User: The target is a glutathione binding-like protein from an unclassified Mesorhizobium.

Target sequence: MLDWVASQYPALGVEGPMGRTRVLEALTYVSTEIHRSFKPMWHQGSDAEKAKARATITTQLGLFSDELKTDYLFGDKPSVADFYLFVMLLWAARFQVAVPAPLEALRARIAARPAVRAAMVREGLV

Starting binder: MSRYKEELEALFDYMREHGVEVNRTLVDIFEELFGDPDFRSDPARRRVFISIMRAMAEEAANQ

Predicted starting complex, target first:
């Protein structure tokens, strides 16, 4: 079954990949380039390995920062790509990774949503 | 089925119940993530990830 019905909203996909395709590309990038780069933080890497990982993660977050033109990655509402990126931003804060200002604003917008704030309280993150 | 796979299926069901599309690509990405030895062996990290995903699915439904 093809879900190209979402392509009936050409404003979301007209000037770039289809909105669904861009969401999937973002998910893949987060998984392969950002999430994986946190390994030294979880594996108790050396100070040098952690510093290199922080710099790498900051650079890779820069690609999302450069693309962020709306309140969320792909419009006025969060997509699953925003979901996954948000977890990466929470880890960035935990491990003191420098985050570009547009993505700090994104993190704050998501964290302020009632269900997200409640979950963060339940998990001891705030 | 391993514990993390049961956790993922429950998360996917929750996302679907809240109107979030769960396609094969999303499933493949999250299965690879949860199957990673670091993530697979860390139930607290998986719990936080799942808790946040569920909350964001709830917020998507409330728009």
């Amino acid at each position: 079954m093809l879900d190209w019905v979402a392509s009936q909203y050409p404003a979301l996909g007209v000037e770039g990949p289809m909105g669904r395709t861009r969401v999937l590309e973002a998910l893949t990038y987060v998984s392969t380039e950002i999430h994986r780069s946190f390994k030294p933080m979880w594996h108790q890497g050396s100070d040098a390995e952690k510093a290199k990982a922080r710099a790498t993660i900051t650079t890779q977050l820069g690609l999302f920062s450069d693309e962020l033109k709306t309140d969320y990655l792909f419009g006025d509402k969060p997509s699953v790509a925003d979901f996954y990126l948000f977890v990466m931003l929470l880890w960035a804060a935990r491990f003191q990774v420098a985050v570009p200002a547009p993505l700090e604003a994104l993190r704050a917008r998501i964290a302020a949503r009632p269900a997200v704030r409640a979950a963060m309280v339940r998990e001891g993150l705030v | 089925m391993s514990r993390y796979k049961e956790e993922l299926e429950a998360l996917f069901d929750y996302m679907r119940e809240h109107g979030v599309e769960v396609n094969r690509t999303l499933v493949d990405i999250f299965e690879e993530l949860f199957g990673d030895p670091d993530f697979r062996s860390d139930p607290a990290r998986r719990r936080v990830f799942i808790s946040i995903m569920r909350a964001m699915a709830e917020e998507a439904a409330n728009q």

Expert: All structures and binding effects discussed here are predicted by computation, and none is measured.

User: What does Leu33Pro/Arg45Leu do? The binder's Leu33, in helix 2, rests on the target's His35 and Tyr84, and its Arg45, in helix 4, lies against Trp42 and Trp91.

Expert: The result is a far poorer predicted binder, so the start remains the working design. No reliable binding arrangement emerges. Proline may disrupt helix 2, and leucine may suit the tryptophans less well, but the two effects cannot be separated.

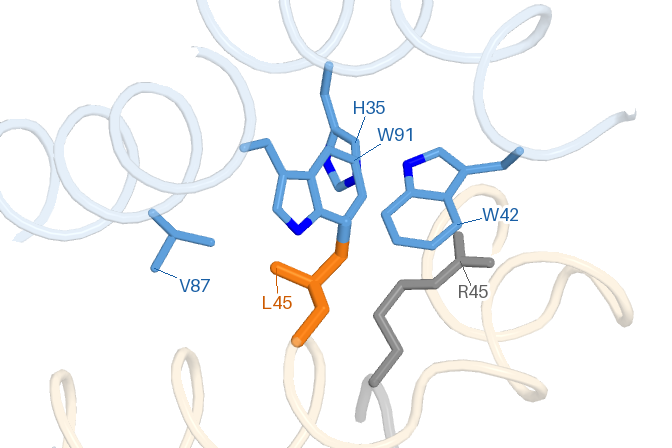
Arg45Leu near the target's His35, Trp42, Val87 and Trp91, with the old side chain gray, the new one orange and target residues blue. Each close-up shows one of several predicted models, with close polar atoms joined by dashes; the text goes by what most predictions agree on, which may be fewer bonds.

User: What about Glu21Asp/Ala60Met? The loop residue Glu21 packs and forms a salt bridge with the target's Arg20, while Ala60 in helix 4 grazes Phe83.

Expert: This is a better predicted binder and becomes the working design. Asp21 keeps the salt bridge, and Met60 reaches the target's Ser79 and Val80. The added packing may help, though some is lost elsewhere and neither substitution is tested alone.

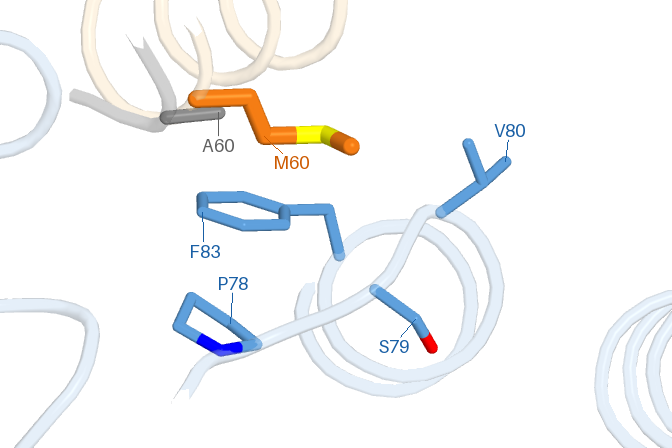
Ala60Met beside the target's Pro78, Ser79, Val80 and Phe83.

User: And Leu33Ala? Leu33 now leans on the target's His35.

Expert: It is superior by the score and is carried forward. Ala33 hardly touches the target, but the binder's Leu26 gains contact with Leu27 and Val80, and its Phe30 with Tyr84. A smaller side chain probably lets helix 2 settle more snugly.

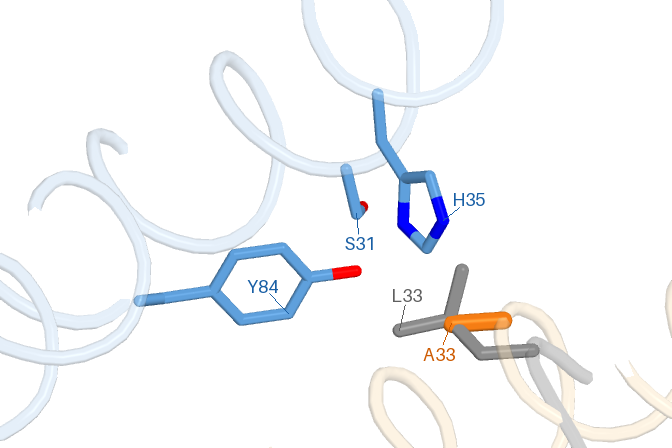
Leu33Ala with the target's Ser31, His35 and Tyr84.

User: How does Phe49Asp fare? Phe49, in helix 4, sits against the target's Tyr84 and Val87.

Expert: This variant is expected to be a much weaker binder and is dropped. Asp49 hydrogen-bonds to the target's Trp91 but leaves Tyr84, and the binder's salt bridges to Lys39 disappear. Replacing a ring with a charge in this hydrophobic patch likely costs more than the hydrogen bond repays.

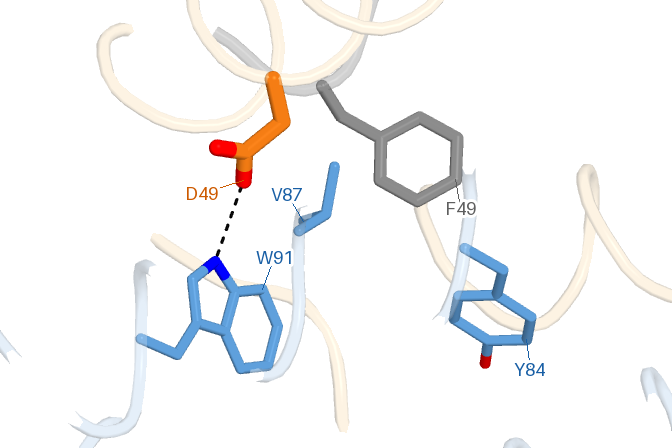
Phe49Asp among the target's Tyr84, Val87 and Trp91.

User: Take Asn23Trp/Gln63Trp. Both are loop positions: Asn23 brushes the target's Arg20 and Leu24, and Gln63 touches Lys77.

Expert: The pair is far inferior by the score and is not kept. The complex has no dependable predicted structure, so contacts cannot explain the result.

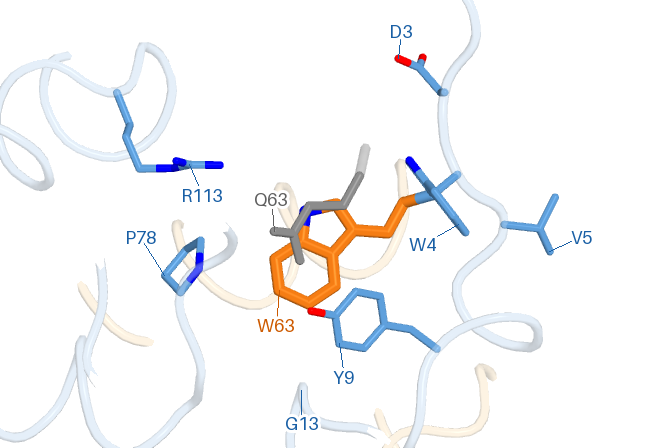
Gln63Trp with the target's Trp4, Tyr9, Pro78 and Arg113.

User: What happens with Arg45Lys, where the arginine lies against the target's Trp42 and Trp91?

Expert: It gives a poorer predicted binder, and Arg45 stays. Lysine touches both tryptophans too, so the contacts do not explain the loss. Arginine's flat guanidinium group may stack on aromatic rings better than lysine's compact amine.

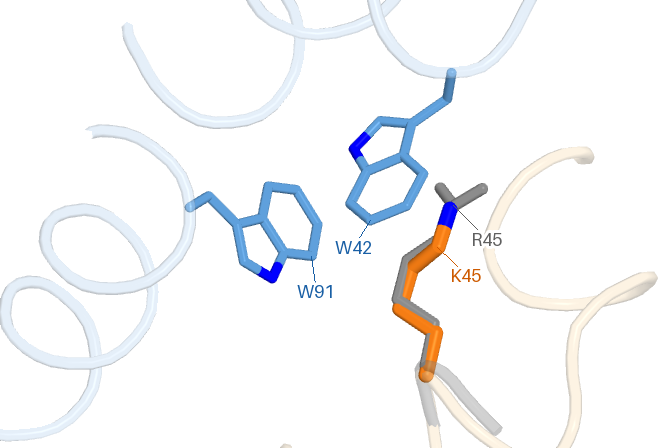
Arg45Lys beside the target's Trp42 and Trp91.

User: Consider Val48Glu/Glu59Asp, both in helix 4. Val48 touches the target's Glu123. Glu59 packs against Arg113 and Ala115, forming a salt bridge with the former and a hydrogen bond with the latter's backbone.

Expert: A much weaker binder is expected, and both are discarded. Glu48 moves to the target's Leu125, and the binder's Arg47 loses its salt bridge to Glu123. Asp59 holds Arg113 but no longer reaches Ala115. Repulsion from Glu123 and the shortened side chain could both contribute.

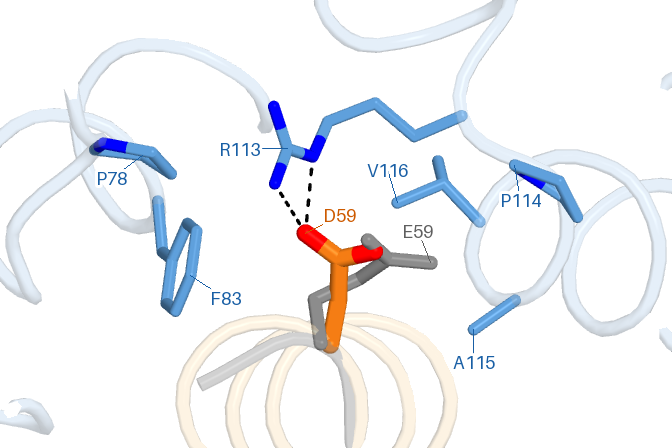
Glu59Asp near the target's Arg113, Pro114, Ala115 and Val116.

User: What of Arg47Asn/Ala55Tyr, in the same helix? Arg47 forms a salt bridge with the target's Glu123, and Ala55 nestles against Ala115 and Val116.

Expert: By the score it is far inferior, so the working design stands. Asn47 offers only a hydrogen bond in place of the salt bridge. Tyr55 adds contacts with the target's Phe83 and Arg113, but the helix 2 packing gained in round 3 is lost. The ring may wedge the binder away, though the missing charge could matter too.

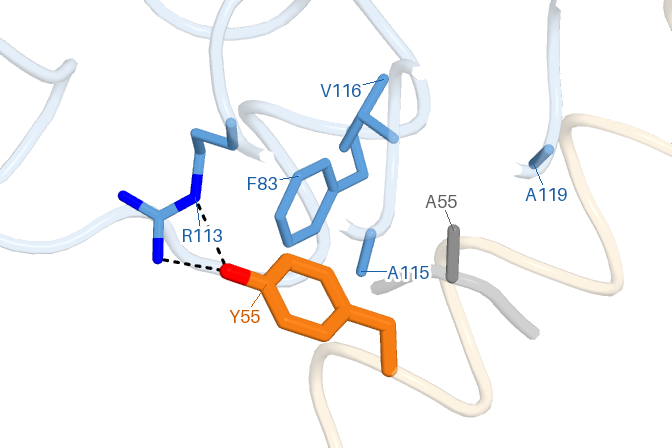
Ala55Tyr with the target's Phe83, Arg113, Ala115 and Val116.

User: And Val48Lys, at the position touching the target's Glu123?

Expert: It is about level by the score, and Val48 is retained. Lys48 packs against the target's Glu123 and Leu125 but also approaches the positively charged Arg94, so gains and repulsion may cancel.

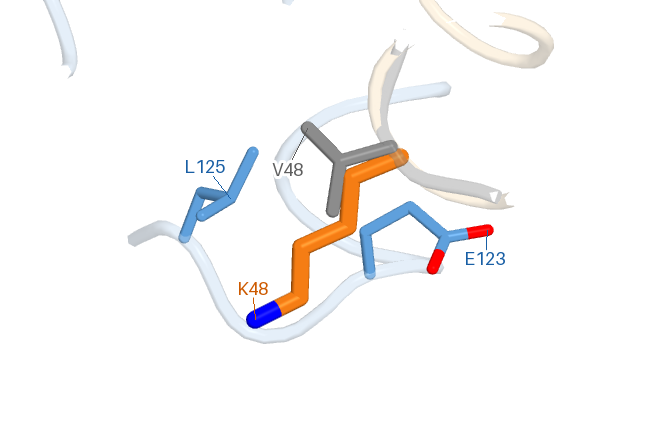
Val48Lys beside the target's Glu123 and Leu125.

User: What does Phe39Asn do? Phe39, in helix 3, contacts the target's His35 and Trp91.

Expert: The variant is expected to be a weaker binder and is set aside. Asn39 finds no lasting partner, and the binder's Asp36 loses its salt bridge to the target's Lys39. A small amide probably cannot replace a ring against these aromatic side chains.

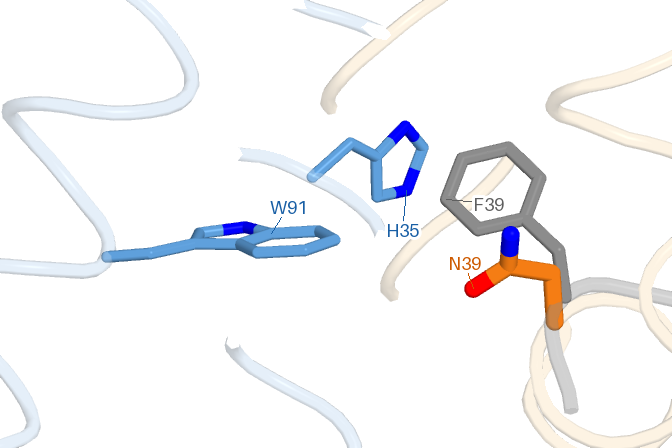
Phe39Asn near the target's His35 and Trp91.

User: How about Met56Leu/Met60Asp in helix 4? Met56 covers the target's Val80 and Phe83, while Met60 has no consistent contact in the current working design.

Expert: This is a far poorer predicted binder and is not adopted. Leu56 retains both contacts, but Asp60 hydrogen-bonds to the backbone of the target's Ala11. The binder shifts, pulling its Leu26 off the target and its Arg45 off Trp42. Asp60 may favor that displacement, although Leu56 cannot be ruled out.

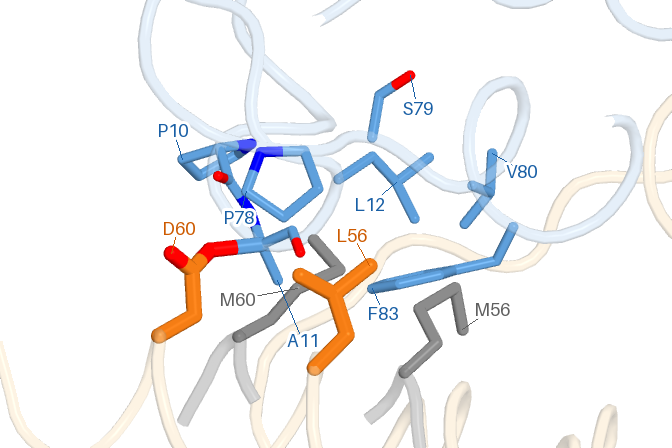
Met56Leu/Met60Asp with the target's Ala11, Ser79, Val80 and Phe83.

User: What about Arg45Met, again replacing the arginine against the target's Trp42 and Trp91?

Expert: It is far inferior by the score, so arginine remains. Met45 leaves Trp42 for the target's Val87, Leu90 and Leu125 while keeping Trp91. The binder's Ser51 loses its hydrogen bond to Glu123, and helix 2 loses packing. Together with the lysine result, this suggests that both arginine's charge and its shape suit the tryptophans.

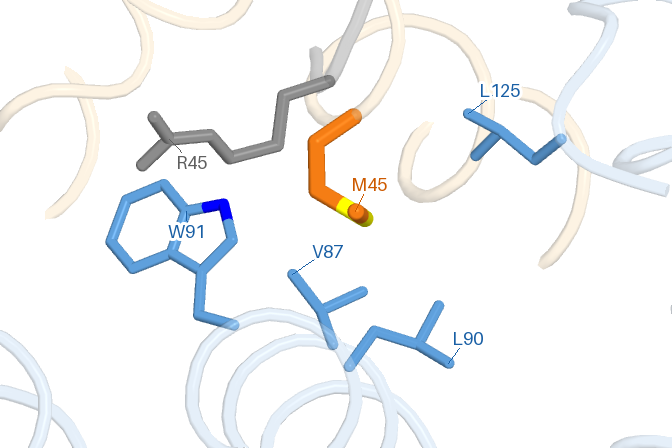
Arg45Met with the target's Val87, Leu90, Trp91 and Leu125, the old binder overlaid on the new pose.

User: Take Ile52Leu/Gln63Arg. Ile52, in helix 4, packs against the target's Phe86 and Val87, and the terminal Gln63 touches Lys77.

Expert: The pair makes a poorer predicted binder and is left behind. Leu52 keeps only Val87, and Arg63 has no stable contact. Isoleucine's branching may fit better, or the target's Lys77 may repel the new arginine.

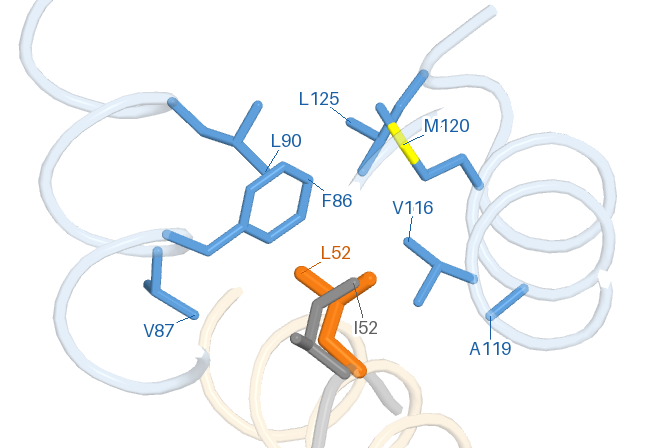
Ile52Leu near the target's Phe86, Val87 and Leu90.

User: And Asp38Ser/Phe49Val? Asp38, in helix 3, forms a salt bridge with the target's Lys39 and a hydrogen bond with His43. Phe49 rests on Tyr84 and Val87.

Expert: This design is expected to be a much weaker binder, and neither substitution is kept. Ser38 still bonds to His43 but gives up the salt bridge, and Val49 only skims Val87 and Trp91. Losing the ring is a plausible cause, given round 4, but Ser38 may contribute.

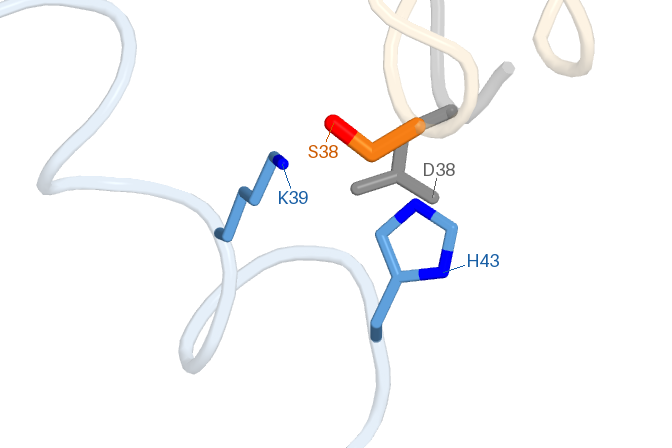
Asp38Ser beside the target's Lys39 and His43.

User: What does Met60Gln do, given that Met60 has no regular partner on the target?

Expert: It yields a far poorer predicted binder, so Met60 stays. Gln60 touches the target's Ala11, the binder shifts, and the helix 2 contacts gained in round 3 disappear. Aspartate here also accompanied a shift, so polar side chains at this position may encourage a less favorable placement.

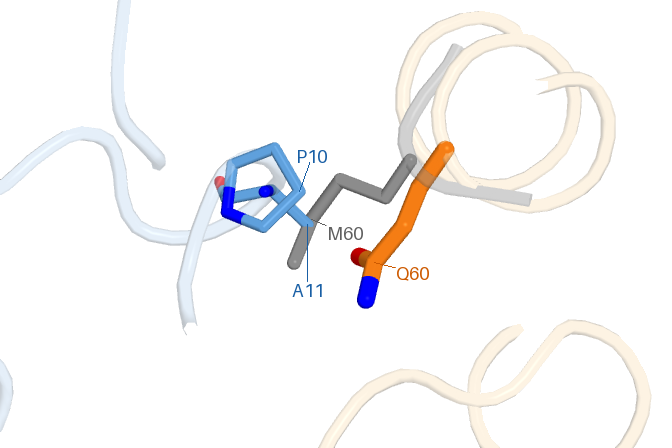
Met60Gln near the target's Pro10 and Ala11, with the old binder overlaid on the new pose.

User: Consider Met53Pro/Glu59Asp. Met53, in the middle of helix 4, touches the target's Phe83, and Glu59 engages Arg113 and Ala115.

Expert: The combination is far inferior by the score and is dropped. Pro53 still touches Phe83, but Asp59 again misses Ala115, and the salt bridges to the target's Lys39 vanish. Proline likely distorts the helix, perhaps compounding aspartate's shorter reach.

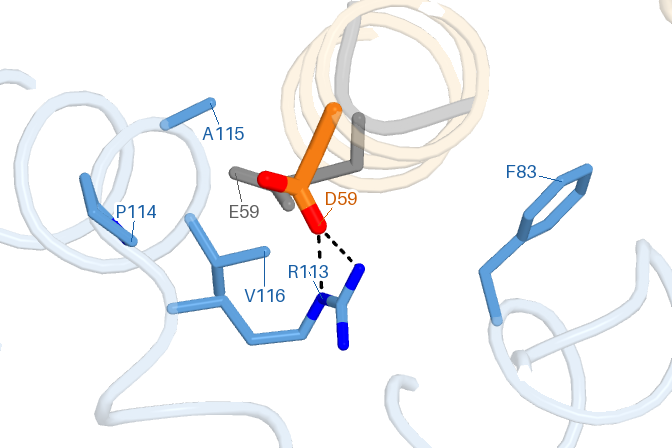
Glu59Asp with the target's Phe83, Arg113 and Ala115.

User: How does Ala33Leu/Glu59Ser compare? Ala33 lightly touches the target's His35 and Tyr84, while Glu59 holds Arg113 and Ala115.

Expert: A weaker binder is expected, and the working design is unchanged. Leu33 returns to His35, and the binder's Phe30 loses Tyr84, consistent with round 3. Ser59 hydrogen-bonds to Arg113 but loses the salt bridge and Ala115. Either substitution could account for the decline.

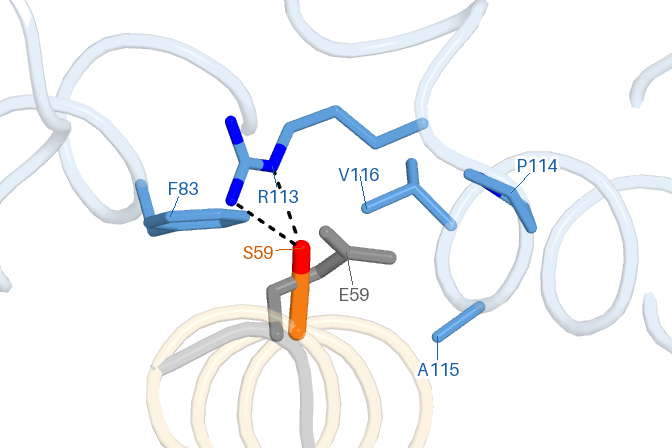
Glu59Ser near the target's Arg113, Pro114 and Ala115.

User: What about Glu32Arg/Asp38Thr? Glu32, in helix 2, forms a salt bridge with the target's Arg36. Asp38 forms one with Lys39 and also bonds to His43.

Expert: This is a better predicted binder and becomes the working design. Both salt bridges go, as does the one from the binder's Asp36. However, Thr38 hydrogen-bonds to the target's His35 and packs against Trp42, the binder's Phe30 gains Leu27 and Val80, and its Ala33 settles on Tyr84. Closer packing probably outweighs the lost charge pairs, though neither substitution is isolated.

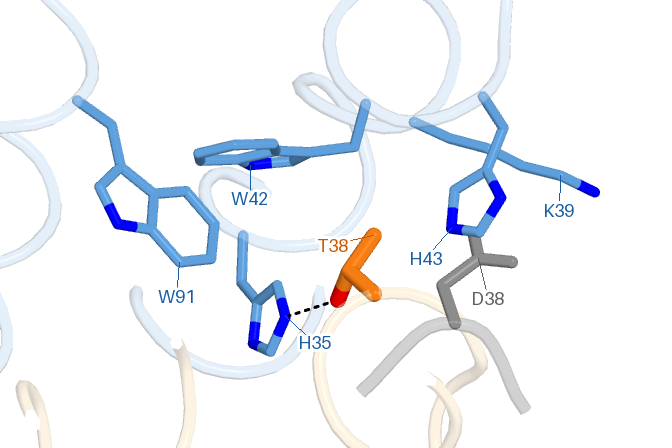
Asp38Thr among the target's His35, Lys39, Trp42 and His43.

User: Which design is best overall?

Expert: The one from round 18, carrying Glu21Asp/Glu32Arg/Leu33Ala/Asp38Thr/Ala60Met. It is a far better predicted binder than the start, and its interface is modelled with confidence.

Final binder: MSRYKEELEALFDYMREHGVDVNRTLVDIFERAFGDPTFRSDPARRRVFISIMRAMAEEMANQ

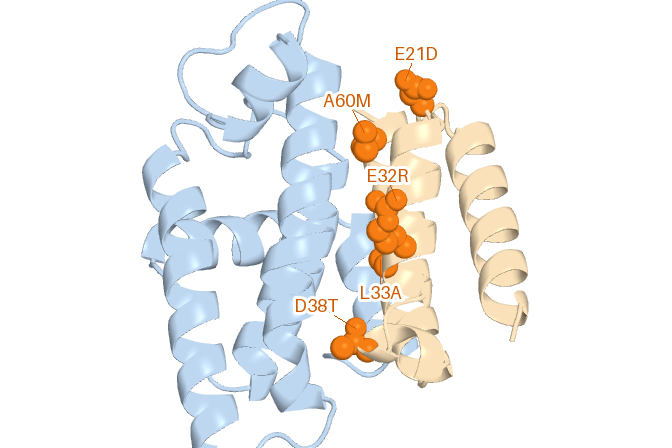
The final complex, with the target pale blue, the binder pale orange and side chains that differ from the start as orange spheres.

User: What does this target want from a binder?

Expert: The predictions favor hydrophobic packing across the target's Leu27, Val80, Phe83, Tyr84, Phe86 and Val87, supplied by the binder's Leu26, Phe30, Phe49, Ile52, Met53 and Met56. The target's His35, Trp42 and Trp91 suit a ring at binder position 39 and arginine at 45. Single substitutions support those two choices, along with phenylalanine at 49, alanine at 33 and methionine at 60.

Paired substitutions give less certain support for threonine at 38, a small residue at 55, arginine at 47 facing the target's Glu123, and glutamate at 59 reaching Arg113 and Ala115. Position 48 tolerates valine or lysine, and the salt bridges to the target's Arg36 and Lys39 appear dispensable.

The predictions argue against polar replacements for the rings at 39 and 49, polar residues at 60 and, more tentatively, prolines within helices or tryptophans at 23 and 63. Above all, they disfavor new local contacts that come at the cost of helix 2's fit against the target.